Client: The target is an Spx/MgsR family RNA polymerase-binding regulatory protein from Erysipelotrichaceae: MIRLYETGGCLSCRKAKAWLEENGISYRAMNIQNRTLSVQELKHLFSLATDIYEVISKRSTPVATFKKTHGFDIEEFSFNKLIEFLQQNPTAMKRPLITNGKILVSGYDEDEITALLPREKRNLWTARVEL

The starting antibody Fv, with its heavy chain (HC) and light chain (LC) each numbered sequentially, is: VH: EVQLVESGGGLVQPGGSLRLSCAASGYTFSDLAIHWVRQAPGKGLEWVGMIGVRKGYIRFNPNFKDRFTISADTSKNTAYLQMNSLRAEDTAVYYCATTGLFKFYIQYWGQGTLVTVSS VL: DIQMTQSPSSLSASVGDRVTITCKSSQSLDYDDLGRNKLAWYQQKPGKAPKLLIYWASTLQSGVPSRFSGSGSGTDFTLTISSLQPEDFATYYCQQLKDTPWTFGQGTKVEIK

Consultant: Every structure and every effect on binding here is a computed prediction rather than a measurement.

Client: In the first trial, is isoleucine in place of HC Phe104 tolerated without loss of predicted affinity?

Consultant: No, predicted affinity is lost. In the parent, this CDR-H3 ring rests against target Thr65, Phe66 and Thr69. With isoleucine, the complex cannot be placed reliably. A smaller, branched side chain probably cannot cover that helical surface as a flat ring does.

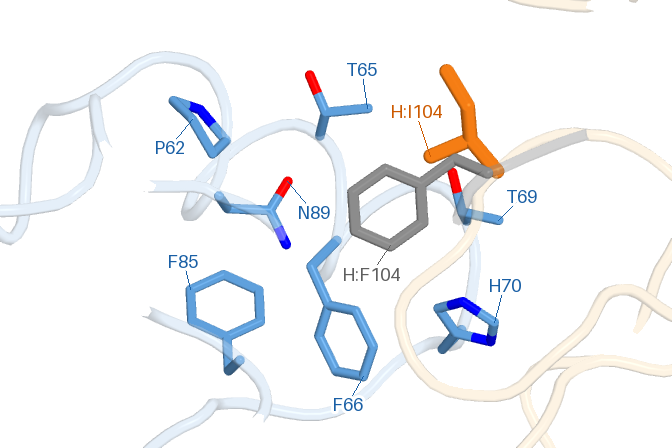
Isoleucine (orange) in place of HC Phe104 (gray), with target residues in blue, including Thr65, Phe66 and Thr69. Here and below, any dashes link polar atoms that lie close in one sampled model; the description keeps to bonds found in a majority of the models.

Client: Is phenylalanine in place of LC Trp102 a neutral change for modelled binding?

Consultant: No, it's predicted to be detrimental. The CDR-L3 tryptophan lies against target Thr69, and the variant has no trustworthy binding geometry. The larger ring may fill space or support neighbouring loops better.

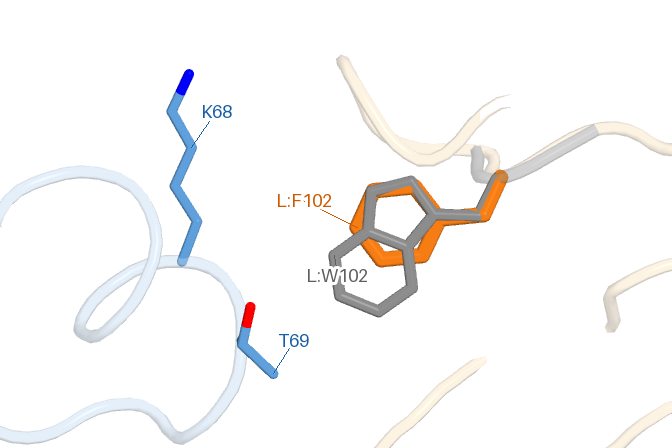
Phenylalanine in place of LC Trp102, overlaid on the parent's pose, with target Lys68 and Thr69.

Client: Is the variant with lysine in place of HC Gly100 an improvement over the parent?

Consultant: No, it's a predicted step backward. This CDR-H3 glycine makes a backbone hydrogen bond to target His70, while the lysine's contacts are uncertain. A long, positive side chain may be hard to accommodate here.

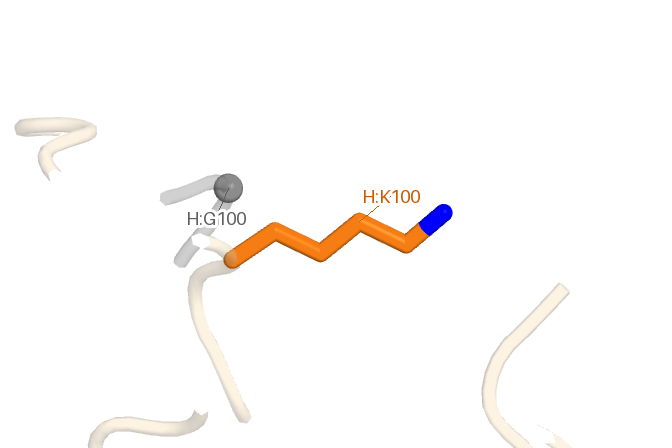
Lysine in place of HC Gly100, overlaid on the parent's pose.

Client: Are asparagine in place of HC Asp31, leucine in place of HC Val53 and tyrosine in place of HC Arg54 tolerated together?

Consultant: No, affinity is expected to fall. HC Asp31 and Val53 only graze the target, but HC Arg54 in CDR-H2 leans on target Phe72 and forms a salt bridge with Glu76. Tyrosine cannot supply that charge, which is a plausible cause, though the variant has no dependable pose and the mutations are not separated.

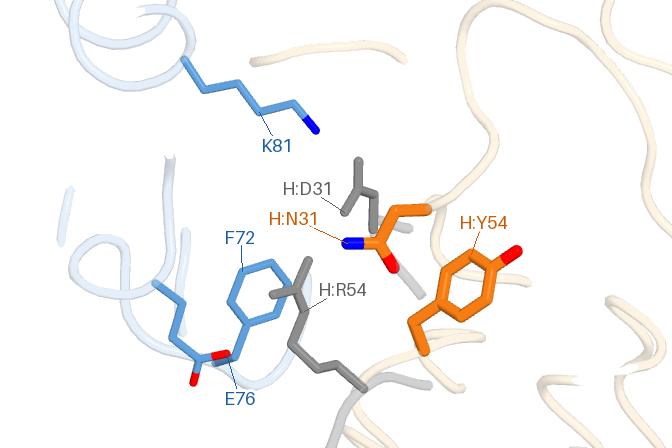
Tyrosine in place of HC Arg54 and asparagine in place of HC Asp31, overlaid on the parent's pose, with target Phe72, Glu76 and Lys81.

Client: Is glutamine in place of HC Tyr57 a neutral mutation?

Consultant: No, it harms predicted binding. The CDR-H2 tyrosine covers target Gly71, and with glutamine the docking becomes uncertain. Glycine leaves its backbone exposed, which likely suits a broad ring better than a flexible amide.

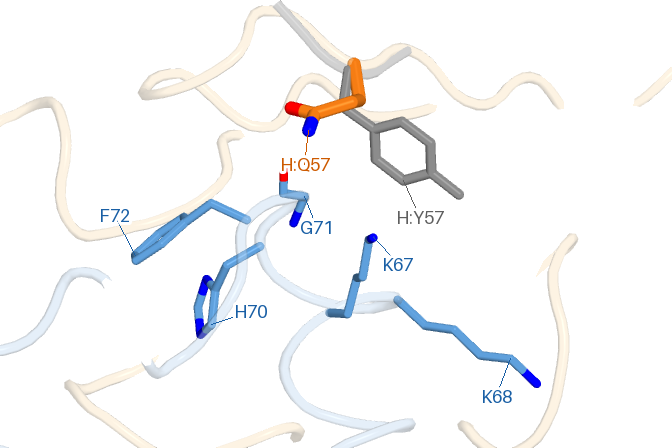
Glutamine in place of HC Tyr57, overlaid on the parent's pose, with target Lys68, Gly71 and Phe72.

Client: Does aspartate in place of LC Thr100 improve on the parent?

Consultant: Yes, it's a predicted improvement, and this becomes the parent. The CDR-L3 threonine has no steady target contact, whereas aspartate just reaches target Lys68. HC Arg59 now also lies against that lysine and hydrogen-bonds to its backbone, while LC Trp102 loses its contact with target Thr69. The added negative charge may help the two positive side chains sit close together.

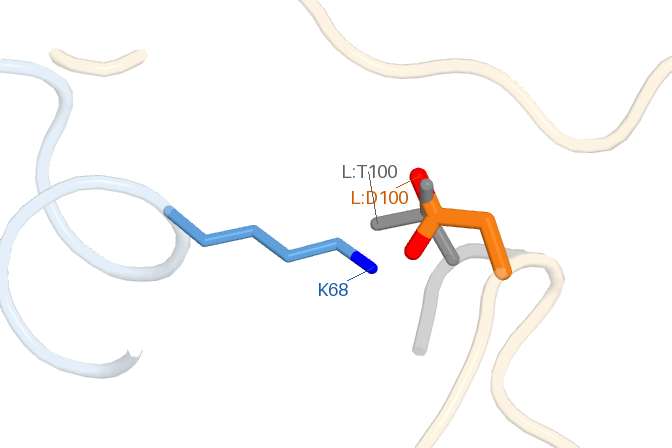
Aspartate in place of LC Thr100, with target Lys68.

Client: Can the design take lysine in place of HC Arg54 without losing predicted affinity?

Consultant: No, modelled affinity drops. Arginine engages target Phe72 and Glu76, and no reliable arrangement emerges with lysine. Charge alone seems insufficient: arginine's reach and flat guanidinium group may let it meet both the ring and the carboxylate.

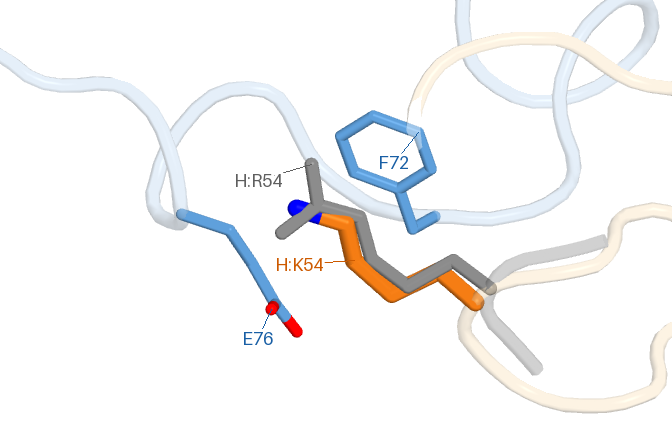
Lysine in place of HC Arg54, with target Phe72 and Glu76.

Client: Is methionine in place of HC Phe102 neutral as far as predicted binding goes?

Consultant: No, it's predicted to be severely detrimental. This CDR-H3 phenylalanine nestles among target Phe66, Phe77, Lys81, Glu84, Phe85 and Gln88, with a backbone hydrogen bond to Asn89. The methionine variant has no convincing fit. The aromatic pocket apparently needs a ring's shape and rigidity as well as hydrophobicity.

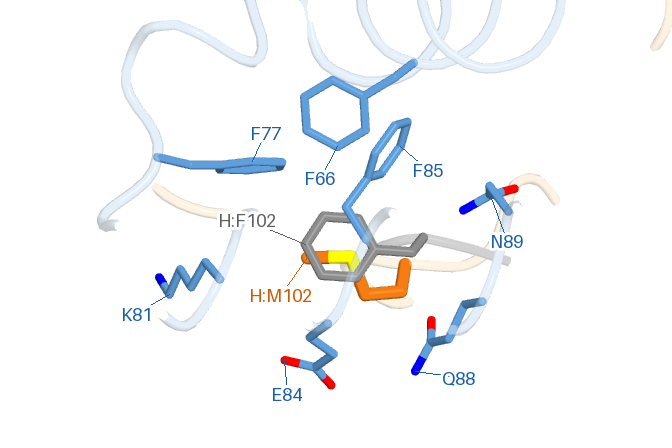
Methionine in place of HC Phe102, with target residues including Phe66, Phe77 and Phe85.

Client: Is valine in place of HC Thr99 an advance on the parent?

Consultant: No, it's computed to be on par, so threonine stays. Both residues meet target Thr69 from CDR-H3, and the variant adds contact between HC Leu101 and target His70. Their similar shapes suggest that the hydroxyl matters little.

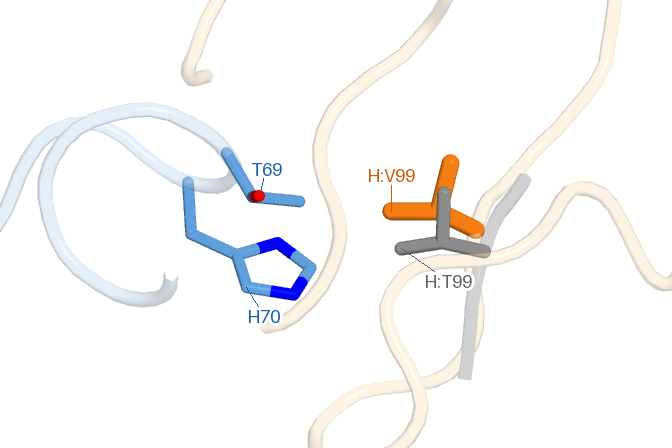
Valine in place of HC Thr99, with target Thr69 and His70.

Client: Is aspartate in place of HC Gly100 tolerated?

Consultant: Yes, with predicted affinity about unchanged, though the parent keeps glycine. The backbone hydrogen bond to target His70 gives way to a glancing contact, while HC Leu101 and Phe104 gain packing against that histidine, perhaps compensating. So glycine is not essential, and lysine's problem may be its length or charge.

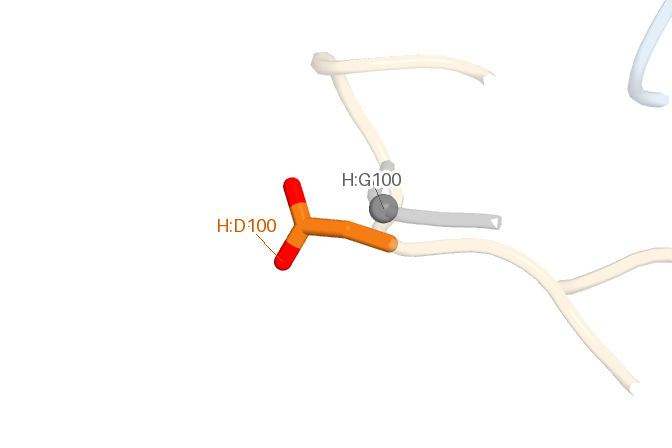
Aspartate in place of HC Gly100.

Client: Is tyrosine in place of HC Lys55 a neutral change?

Consultant: No, it benefits predicted binding and is carried forward. The CDR-H2 lysine touches target Phe72 and forms a salt bridge with Glu76. Tyrosine packs against both and hydrogen-bonds to Glu76, and HC Leu32 gains contact with target His70. With HC Arg54 already supplying a charge, a ring bearing a hydroxyl may be more useful than another cation.

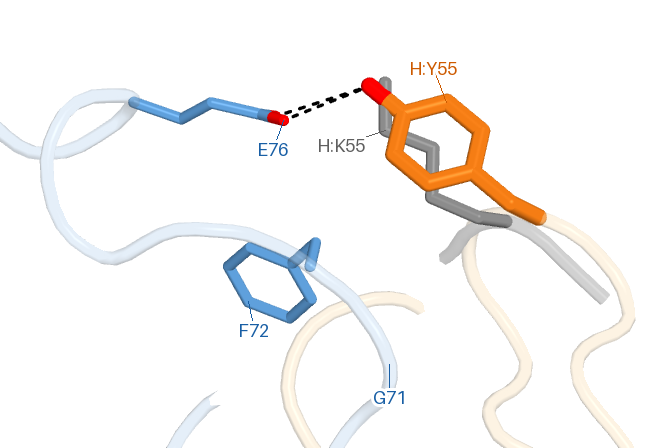
Tyrosine in place of HC Lys55, with target Gly71, Phe72 and Glu76.

Client: Do leucine in place of HC Gln107, histidine in place of LC Asn37 and arginine in place of LC Lys38 together improve on the parent?

Consultant: Yes, modelled binding improves, and all three are kept. The contacts don't explain why. Neither HC position 107 in CDR-H3 nor LC position 37 in CDR-L1 steadily meets the target before or after, and LC Arg38 brushes target Thr65 just as lysine does. No single mutation can take the credit.

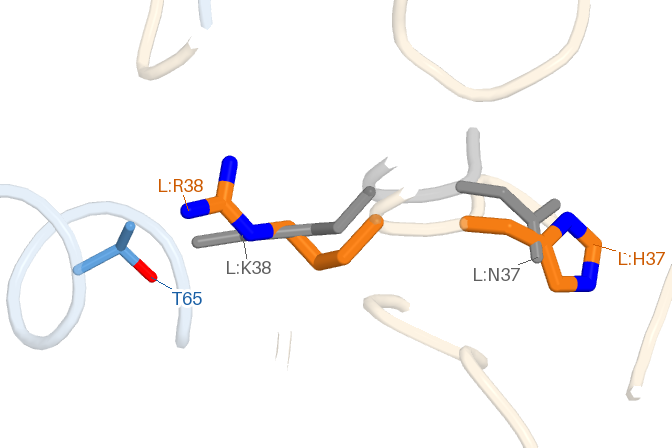
Arginine in place of LC Lys38 and histidine in place of LC Asn37, with target Thr65.

Client: Is predicted affinity preserved with isoleucine in place of HC Leu32, serine in place of HC Gly52 and glutamate in place of HC Arg59?

Consultant: No, it's predicted to fall sharply, leaving no credible pose. In this parent, HC Leu32 and Gly52 only skim target His70, while HC Arg59 packs against target Lys68 and bonds to its backbone. Glutamate might look attractive beside a lysine, but its side chain cannot donate that hydrogen bond. Crowding from the other mutations could also be responsible.

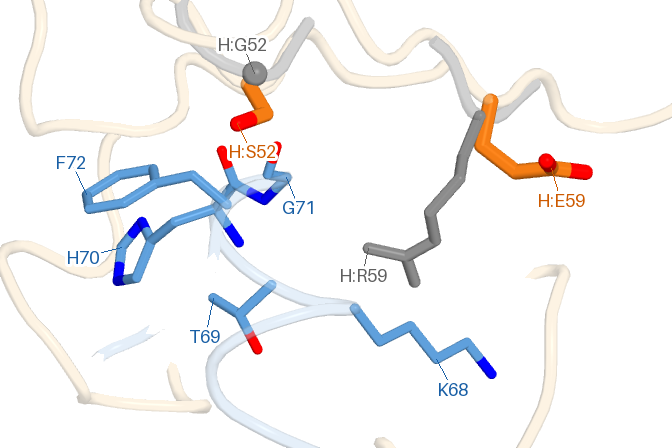
Glutamate in place of HC Arg59 and serine in place of HC Gly52, overlaid on the parent's pose, with target Lys68 through Phe72.

Client: Is it neutral to combine glutamate in place of HC Asp31, glutamate in place of HC Lys103 and threonine in place of LC Asp33?

Consultant: No, it's highly detrimental in the prediction. HC Glu31 gains a backbone hydrogen bond to target His70, and HC position 103 stays in marginal contact with target Gln88. However, threonine gives up the salt bridge from LC Asp33 to target Arg95. Hydrogen bonds from HC Phe102 to target Asn89 and from LC Asp32 to target Thr91 also vanish. Together, these losses probably outweigh the gain.

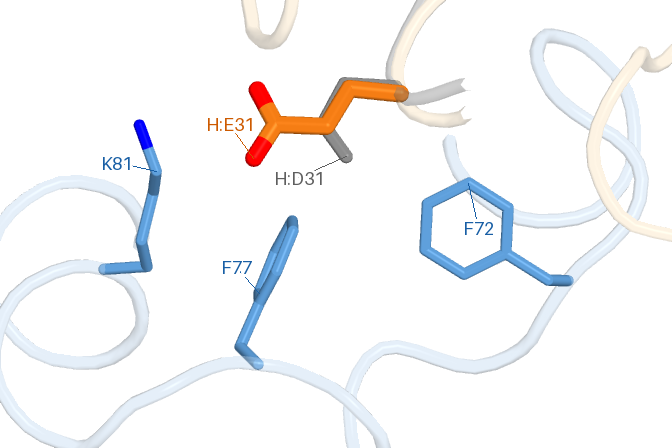
Glutamate in place of HC Asp31, with target Phe72, Phe77 and Lys81.

Client: Is a variant with lysine in place of LC Tyr31, tryptophan in place of LC Leu34 and serine in place of LC Arg38 better than the parent?

Consultant: No, it's a large step backward for predicted binding. In CDR-L1, the tyrosine lies along target Thr61 and Thr65 and hydrogen-bonds to the latter, whereas lysine scarcely reaches Thr61. Serine has no steady contact. HC Tyr57 also leaves target Lys68, and LC Asp32 loses its bond to target Thr91. Tryptophan extends leucine's footprint to target Thr7, Ile32 and Pro90, and HC Asp31 gains a salt bridge with target Lys81, but these additions apparently cannot replace what is lost.

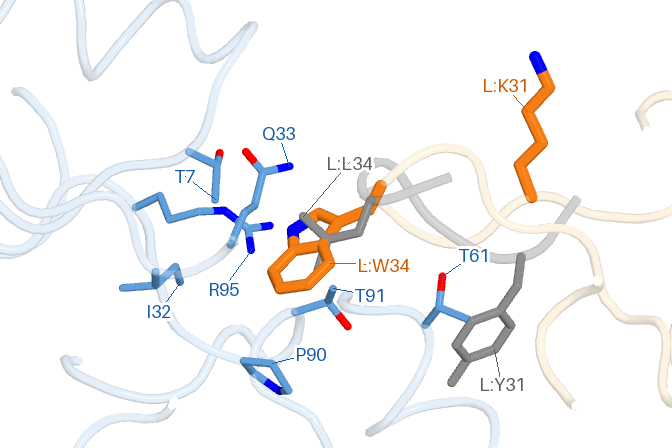
Tryptophan in place of LC Leu34 and lysine in place of LC Tyr31, with target residues including Gln33, Thr61 and Thr91.

Client: Is tyrosine in place of HC Asp31 tolerated on its own?

Consultant: No, much of the expected affinity is lost. The CDR-H1 aspartate sits at the fringe of target His70, Phe72 and Phe77, and the variant cannot be docked with confidence. Such light contacts don't explain so large an effect, though added bulk or lost charge might.

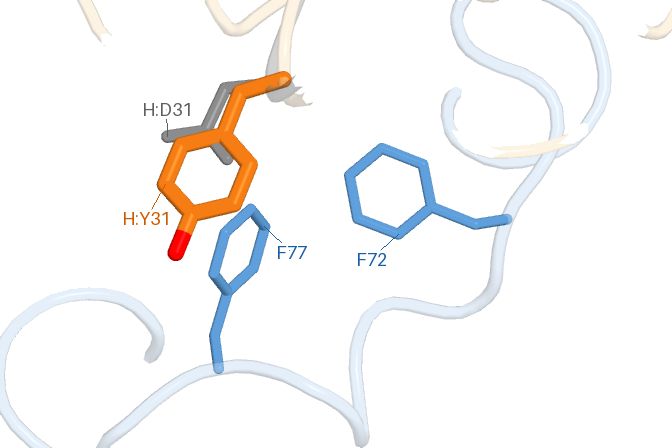
Tyrosine in place of HC Asp31, overlaid on the parent's pose, with target Phe72 and Phe77.

Client: Are serine in place of HC Ala33, asparagine in place of HC Lys103 and histidine in place of LC Tyr31 neutral as a set?

Consultant: No, computed binding is far worse. Serine keeps alanine's backbone hydrogen bond to target His70 and adds one to the backbone of Thr69, while asparagine, like lysine, hardly meets target Gln88. Histidine retains contact with target Thr61 but loses tyrosine's packing and hydrogen bond at Thr65. That loss is the likeliest cause, although it is not isolated.

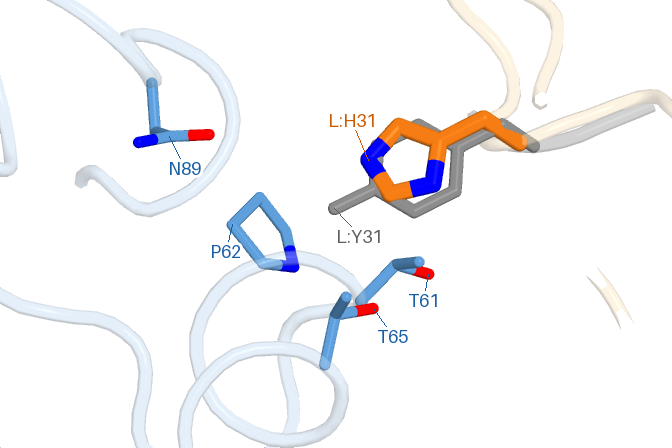
Histidine in place of LC Tyr31, with target Thr61, Pro62, Thr65 and Asn89.

Client: Which design is best overall?

Consultant: It combines tyrosine in place of HC Lys55, leucine in place of HC Gln107, histidine in place of LC Asn37, arginine in place of LC Lys38 and aspartate in place of LC Thr100. It is predicted to bind far better than the start, with moderate confidence in its interface.

Its sequence is: VH: EVQLVESGGGLVQPGGSLRLSCAASGYTFSDLAIHWVRQAPGKGLEWVGMIGVRYGYIRFNPNFKDRFTISADTSKNTAYLQMNSLRAEDTAVYYCATTGLFKFYILYWGQGTLVTVSS VL: DIQMTQSPSSLSASVGDRVTITCKSSQSLDYDDLGRHRLAWYQQKPGKAPKLLIYWASTLQSGVPSRFSGSGSGTDFTLTISSLQPEDFATYYCQQLKDDPWTFGQGTKVEIK

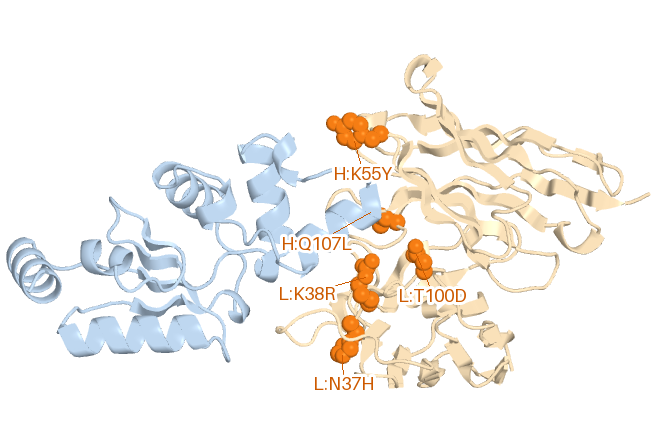
The whole final complex, with the target pale blue, the binder pale orange and side chains that differ from the start as orange spheres.

Client: What does this target want from a binder?

Consultant: The predictions favor an aromatic CDR-H3 core, with HC Phe102 among target Phe66, Phe77 and Phe85, HC Leu101 alongside, and HC Phe104 against target Thr65, Phe66 and Thr69. In CDR-H2, they favor arginine at HC 54 and tyrosine at HC 55 facing target Phe72 and Glu76, plus tyrosine at HC 57 over target Gly71. Near target Lys68, they prefer aspartate at LC 100 accompanying HC Arg59.

Combined mutations suggest, less firmly, keeping that arginine, LC Tyr31 against target Thr65, and LC Asp33 paired with target Arg95. There is some latitude for valine at HC 99 or aspartate at HC 100. The predictions argue against trading the interface rings for smaller or more flexible side chains, against lysine at HC 54 or 100, and against tyrosine at HC 31.